# Exploring a nanobody interface with a UPF0102 protein

The target is UPF0102 protein GX616_18640, from Planctomycetota: MDDRARLGRAGEKESERFLRRQGHKIVCRNYRCPAGEIDLVSLDGKTIVFTEVKTRSDSERANPEDAVNPTKRRRLVASAKCFIQKTRSQGRAYRFDILALTVNAEGGLDVEHFKSAFSCRY

The starting binder is a nanobody: QVQLVESGGGLVQAGGSLRLSCAASGFTFPIFKAAWYRQAPGKEREWVAAIIIVDGALKYADSVKGRFTISRDNAKNTVYLQMNSLKPEDTAVYYCYVLSDGDYWGQGTQVTVSA

Structure prediction before any mutation:
């Protein structure tokens, strides 16, 4: 059985629900551009939030930056720039978050939210 | 000053058509999403249709799929809802909604569909 495929669809749905409970307004899912893709784009007040959704391994380190390699970070930053340009949002604050999903003993999803999980050099 | 102005509502016989318009003005922040909601007397406000501005994706409630079409005129900063094959169950006040730096709502326009 394929836990990653089940987690993928369930993870998207639960991630949106979780962010809405945190007061976010969902802008879009799976934003794609030539530079890459972004799992979730939302608004937290006036801040645009670009969120990566990750399955959390049993012994993955507590620091979310270790779960997102440098190549992935560059693609996320480039994709965020595409979004900002396309929406003409250059003057608006933004950040990068990680949602770490873990399948619990009951078969549901536990969510841990890492706000501003890594910095953007640009 | 931010304004959303709906128009195009009215009385129509079942099977008829109406086109609602929502003119948006005064926004200093980007518009990310536009939508139509409706509220019948004694019922909760319900979502009808949405357009995601960044990629143009169109979404519809199951009750209106195939009958209603949401569209946008970027030059006029106006969102439309074309409503075809109207039913008495579509009778409601229709509200324009825009997501920008917050939630923005229009005043509503009445749609009444007679049997």

The site spans the target's strands, including Lys25, Val27, Leu43 and Ile48, a helical stretch bearing Phe83, Lys86 and Thr87, and nearby loops. Numbering runs sequentially along each chain, without an antibody scheme. All structures and effects on binding here are computed, and none is measured.

Each step changes the nanobody, building on the best design so far and being compared with it.

## Step 1. What does glutamate in place of Leu99 do?

Leu99, in CDR3, rests against the target's Lys25 and Leu43.

Result: Predicted affinity falls sharply, and no reliable binding pose emerges. Glutamate could pair with lysine, but a charge probably suits the hydrophobic surface of Leu43 poorly.

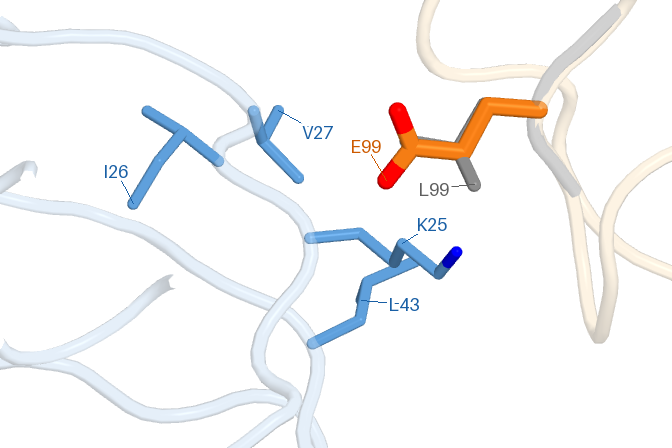
Glutamate at 99, overlaid on the earlier pose near target Lys25, Val27 and Leu43, with the old side chain gray, the new one orange and target residues blue. Only one of the repeated predictions is pictured each time, with dashes for its possible hydrogen bonds; a bond that most other predictions lack is treated as absent in the text.

## Step 2. How does tryptophan in place of Asp103 fare?

Asp103, also in CDR3, lies against target Lys25 and forms a salt bridge with it.

Result: The change is predicted to be very damaging, leaving the pose uncertain. Tryptophan adds bulk and removes the negative charge, so the lost ion pair is a plausible cause.

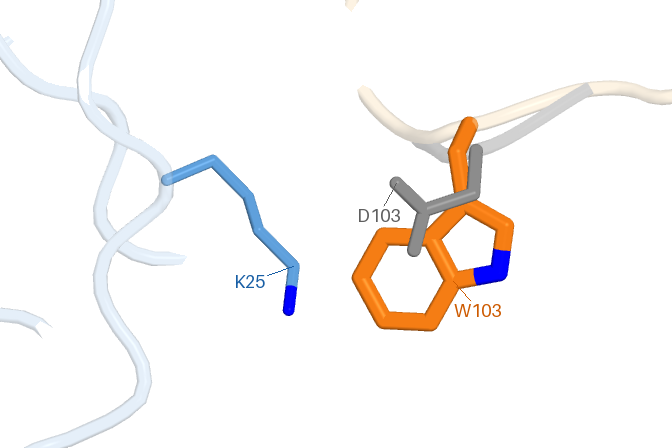
Tryptophan at 103, with target Lys25.

## Step 3. What about leucine in place of Phe29 and alanine in place of Leu99?

Phe29, in CDR1, only grazes target Arg92, while Leu99 meets Lys25 and Leu43.

Result: The pair is predicted to be strongly deleterious, with no dependable pose. Alanine may be too short to cover Leu43, though either change could be responsible.

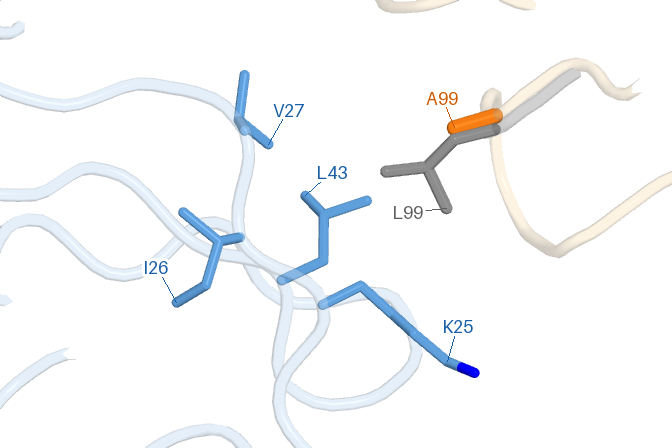
Alanine at 99, overlaid on the earlier pose near target Lys25, Val27 and Leu43.

## Step 4. What follows from isoleucine in place of Leu99 and tyrosines in place of Ser100 and Asp103?

In CDR3, Leu99 touches the target's Lys25 and Leu43, Ser100 brushes Leu43 and Arg92, and Asp103 pairs with Lys25.

Result: Predicted affinity drops steeply, and the placement is unresolved. The aspartate's charge is gone again, and two new rings may crowd the loop.

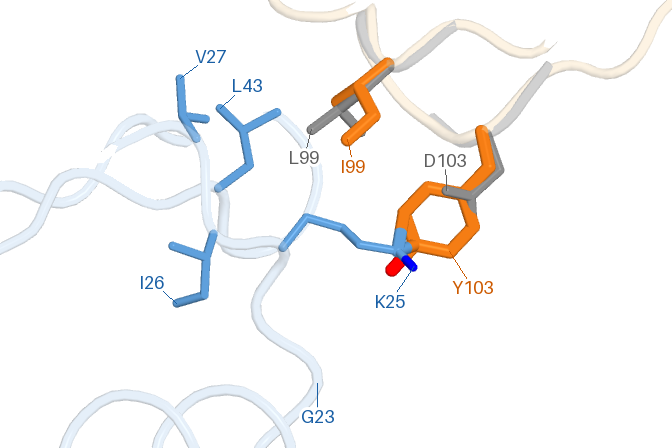
Isoleucine at 99 and tyrosine at 103, with target Lys25, Val27 and Leu43.

## Step 5. What happens with aspartate in place of Pro30 and glutamate in place of Phe32?

Both sit in CDR1. Pro30 leans on the target's Thr87 and Ser89, and Phe32 nestles among Val27, Leu43, Ile48, Phe83, Thr87 and Arg92.

Result: This combination is predicted to be highly damaging and yields no trustworthy pose. Burying glutamate in a largely hydrophobic pocket would probably cost too much hydration.

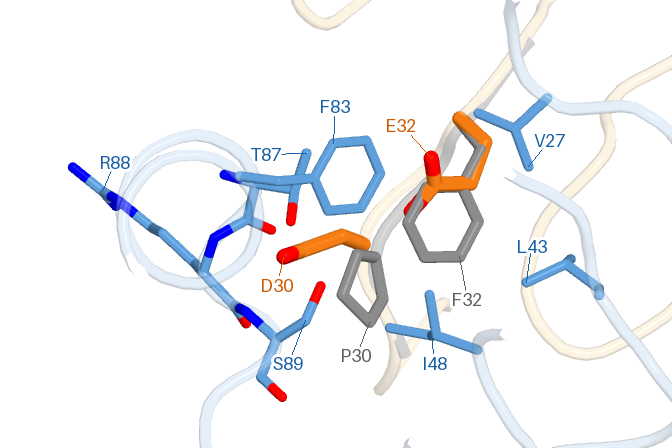
Aspartate at 30 and glutamate at 32, overlaid on the earlier pose near target Val27, Phe83 and Thr87.

## Step 6. How about valine in place of Phe32, aspartate in place of Ser100 and asparagine in place of Asp103?

Phe32 occupies that pocket, Ser100 skims the target's Leu43 and Arg92, and Asp103 bridges to Lys25.

Result: There is a large fall in predicted affinity, and the pose is unclear. Valine may underfill the pocket, and asparagine cannot form a salt bridge, but their effects are inseparable here.

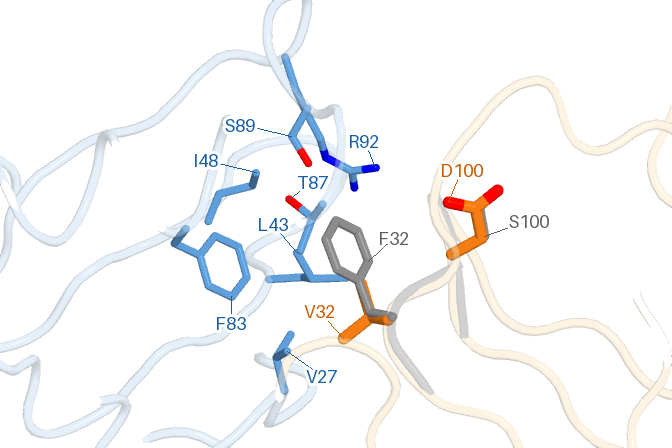
Valine at 32 and aspartate at 100, overlaid on the earlier pose near target Leu43, Ile48 and Arg92.

## Step 7. What do leucine in place of Phe32 and valine in place of Leu99 do?

These positions both touch target Leu43, with Phe32 in the pocket and Leu99 beside Lys25.

Result: The changes are predicted to be deleterious, and no convincing pose appears. Shrinking both side chains may leave too little hydrophobic contact.

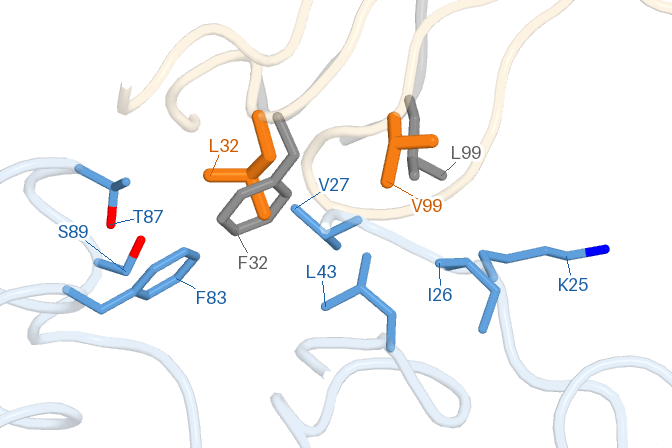
Leucine at 32 and valine at 99, with target Val27, Leu43 and Phe83.

## Step 8. How do leucine in place of Phe32 and serine in place of Gly56 fare?

Phe32 holds the pocket, whereas Gly56, in CDR2, has no consistent target contact.

Result: The pair is predicted to be advantageous and is carried forward. Leu32 keeps the target's Val27, Leu43 and Thr87, and binder Ile52 gains contact with target Cys28. With Leu32 touching less and Ser56 making no lasting contact, the gain is hard to explain. It does suggest that Leu32 alone is not the problem in step 7.

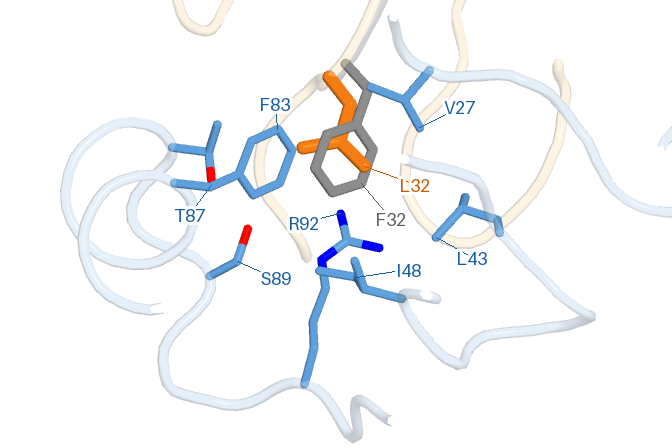
Leucine at 32, with target Val27, Leu43, Ile48, Phe83 and Thr87.

## Step 9. What comes of isoleucine in place of Phe29 and threonine in place of Val54?

Phe29 now rests on target Arg92. Val54, in CDR2, contacts the target's Tyr31, Phe83, Lys86 and Thr87.

Result: Predicted affinity falls a long way, with no credible pose. Threonine resembles valine in shape, but its hydroxyl may suit this aromatic patch poorly. Losing the Phe29 ring could also matter.

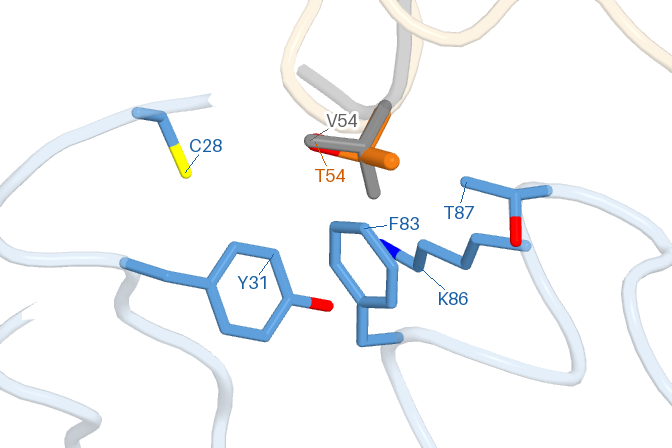
Threonine at 54, with target Tyr31, Phe83, Lys86 and Thr87.

## Step 10. What does glutamine in place of Asp55 do?

Asp55, in CDR2, has no persistent contact with the target.

Result: Predicted affinity rises sharply, and the change is kept. Gln55 lies against target Cys28 and hydrogen-bonds to the backbone of target Arg29 and Asn30. Its longer, neutral side chain can donate hydrogen bonds, which likely explains the fit. Binder Lys59 also stops crowding the like-charged target Arg29, although binder Lys33 now nears target Arg20.

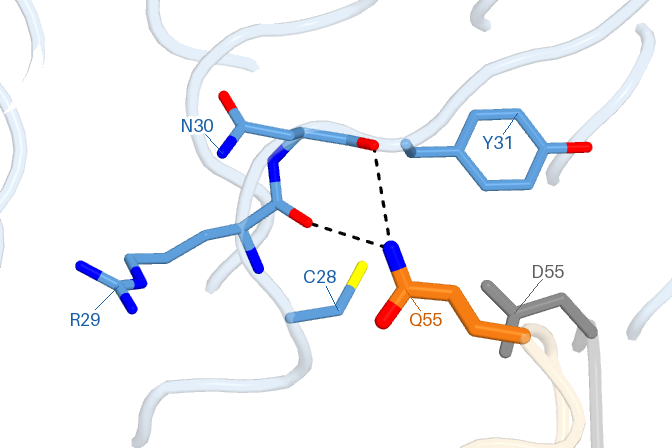
Glutamine at 55, with target Cys28, Arg29, Asn30 and Tyr31.

## Step 11. What about isoleucine in place of Pro30, phenylalanine in place of Leu99 and leucine in place of Ser100?

Pro30 now touches target Arg88, and Leu99 covers the target's Lys25, Val27 and Leu43. Ser100 makes a backbone hydrogen bond to target Arg92.

Result: The trio is predicted to be severely damaging, and the pose is in doubt. Larger hydrophobic side chains may overfill an already close fit.

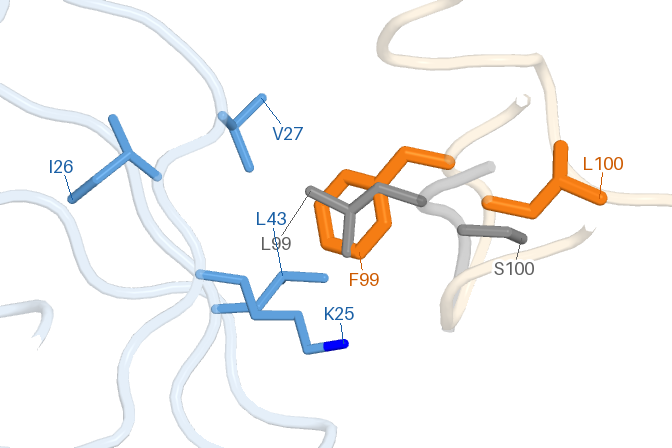
Phenylalanine at 99 and leucine at 100, with target Lys25, Val27 and Leu43.

## Step 12. What happens with serine in place of Leu99 and aspartate in place of Gly102?

Leu99 sits on the target's Lys25, Val27 and Leu43, and its CDR3 neighbor Gly102 just reaches Leu43.

Result: Predicted affinity falls heavily, without a settled pose. Small, polar serine probably cannot replace leucine's packing, though the aspartate may contribute too.

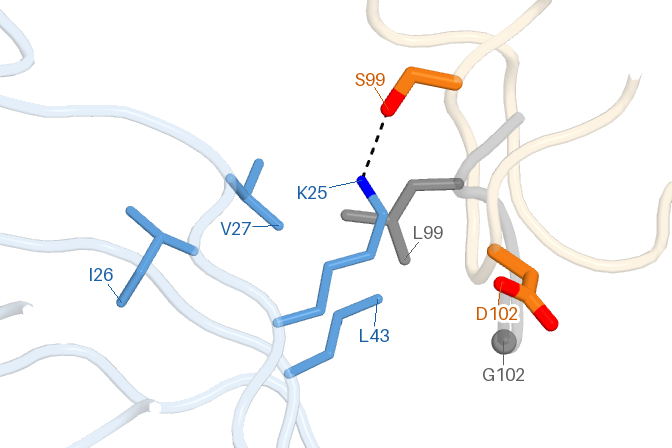
Serine at 99 and aspartate at 102, with target Lys25, Val27 and Leu43.

## Step 13. How does proline in place of Val54 fare?

Val54 now contacts the target's Cys28, Tyr31, Phe83, Lys86 and Thr87, with a backbone hydrogen bond to Lys86.

Result: The change is predicted to be strongly deleterious. Pro54 reaches target Val27 but loses Cys28 and Lys86. Binder Ser56 picks up a hydrogen bond to Lys86, while binder Asp101 loses its salt bridge with target Lys46. Proline's rigid ring may shift the fit unfavorably in this setting.

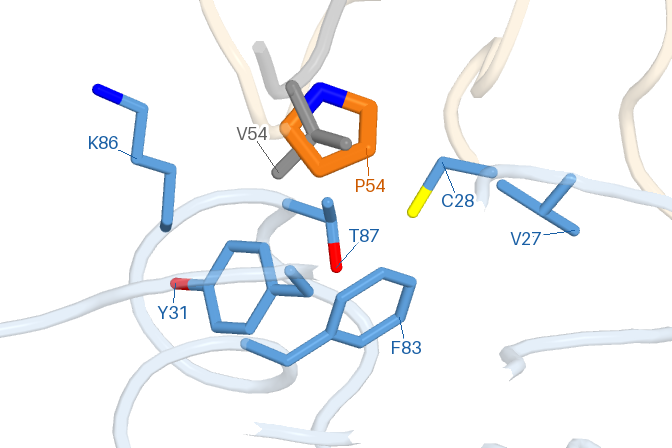
Proline at 54, with target Val27, Tyr31, Phe83 and Lys86.

## Step 14. What do glutamate in place of Ile52 and tryptophan in place of Asp101 do?

Ile52, in CDR2, touches target Cys28. Asp101, in CDR3, pairs with target Lys46.

Result: Predicted affinity declines steeply. Glu52 still meets Cys28, and Trp101 spreads across the target's Leu43, Ile48, Ser89 and Arg92. However, the salt bridge disappears, and binder Phe29, Pro30 and Leu32 all lose contacts, suggesting that tryptophan displaces CDR1.

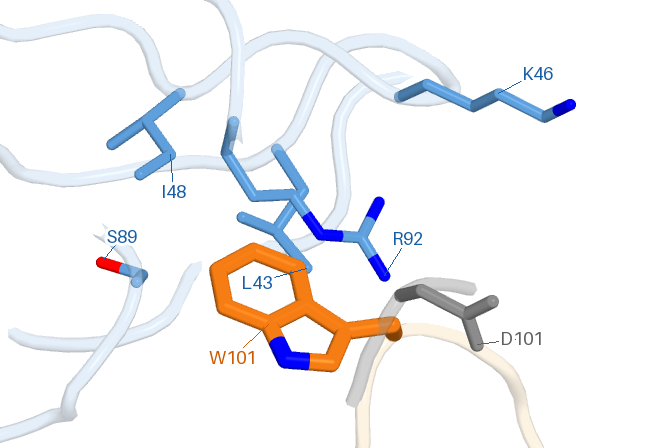
Tryptophan at 101, with target Leu43, Lys46, Ile48 and Arg92.

## Step 15. What follows from phenylalanine in place of Leu32, proline in place of Val54 and aspartate in place of Gly102?

Leu32 touches the target's Val27, Leu43 and Thr87, Val54 sits by Tyr31 and Phe83, and Gly102 grazes Leu43.

Result: Together the changes are predicted to be beneficial, and all are carried forward. Phe32 regains target Ile48 and Phe83, Pro54 rests on Val27, Tyr31, Phe83 and Thr87, and Asp102 forms a salt bridge with Lys25. Binder Thr28 gains a backbone hydrogen bond to target Arg92 as Ser100 loses one. Since proline alone is unfavorable, the fuller pocket, the added ion pair or both may compensate for it.

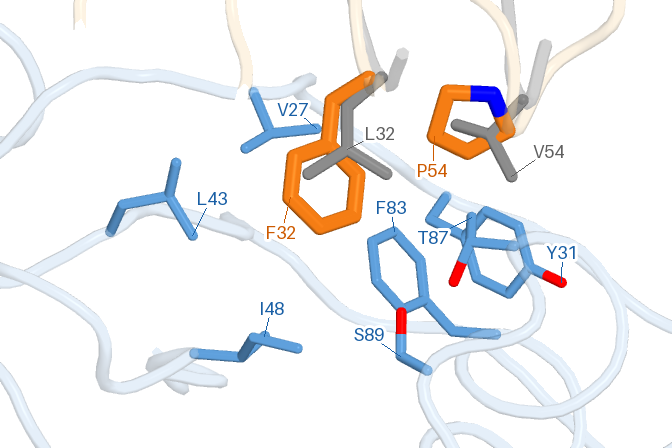
Phenylalanine at 32 and proline at 54, with target Val27, Tyr31, Ile48 and Phe83.

## Step 16. How about valine in place of Phe29 and leucine in place of Pro54?

Phe29 lies against the target's Lys46 and Arg92, and Pro54 against Val27, Tyr31, Phe83 and Thr87.

Result: The pair is predicted to be very damaging, with no reliable pose. Valine may fall short of the two basic side chains, or leucine may be too large for its niche.

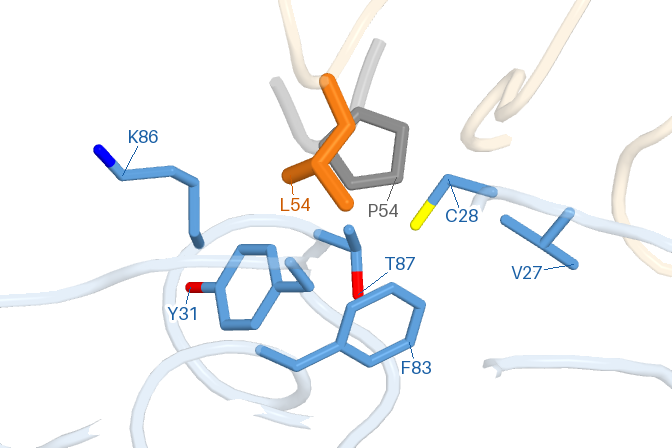
Leucine at 54, with target Val27, Tyr31, Phe83 and Thr87.

## Step 17. What comes of isoleucine in place of Lys33 and tryptophan in place of Asp102?

Lys33, in CDR1, hydrogen-bonds to the backbone of target Ile26 and touches Val27. Asp102 pairs with target Lys25.

Result: Predicted affinity falls. Ile33 retains only the Val27 contact, and Trp102 finds no stable partner. Binder Leu99 also loses Val27. The missing hydrogen bond and salt bridge are likely causes.

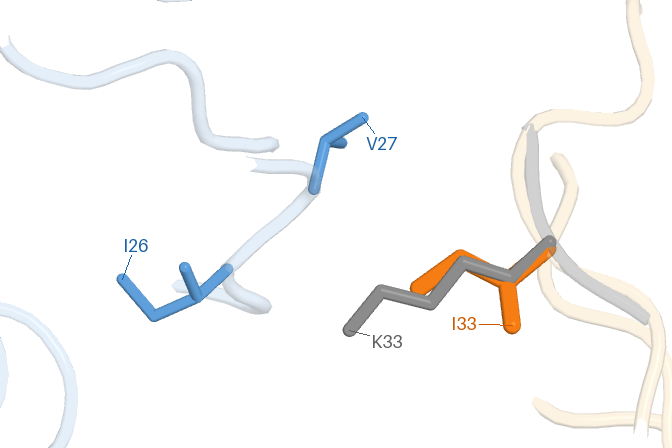
Isoleucine at 33, with target Ile26 and Val27.

## What this target wants from a binder

The best design overall comes from step 15: QVQLVESGGGLVQAGGSLRLSCAASGFTFPIFKAAWYRQAPGKEREWVAAIIIPQSALKYADSVKGRFTISRDNAKNTVYLQMNSLKPEDTAVYYCYVLSDDDYWGQGTQVTVSA

It differs from the start by Pro54, Gln55, Ser56 and Asp102. Its predicted affinity is much higher, and its modelled interface is confident.

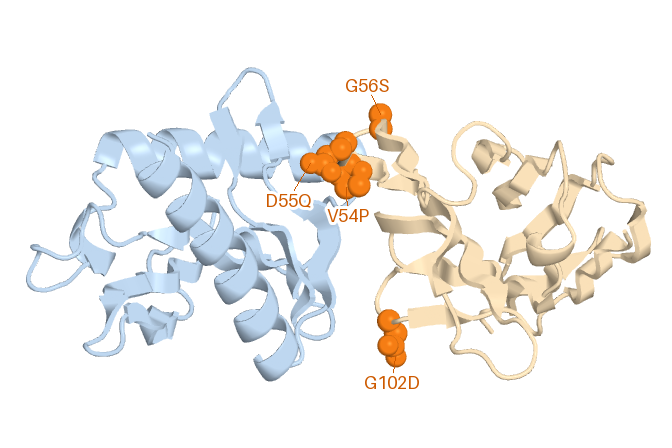
The final complex, with the target pale blue, the binder pale orange and side chains that differ from the start as orange spheres.

The predictions favor a hydrophobic core: phenylalanine or leucine at binder position 32 and leucine at 99, both over target Val27 and Leu43. Position 54 suits a compact nonpolar residue against target Tyr31 and Phe83, with proline favored only alongside other changes.

Around that core, they favor glutamine at 55, the clearest single gain, and lysine at 33, both hydrogen-bonding to the target's backbone. Aspartates at 101, 102 and 103 complement target Lys46 and Lys25, while binder Phe29 and Pro30 cover Arg92.

They argue against charges in the core, replacing Leu99, and trading the CDR3 aspartates for bulky aromatics. Many of these changes come in groups, so their individual effects remain uncertain.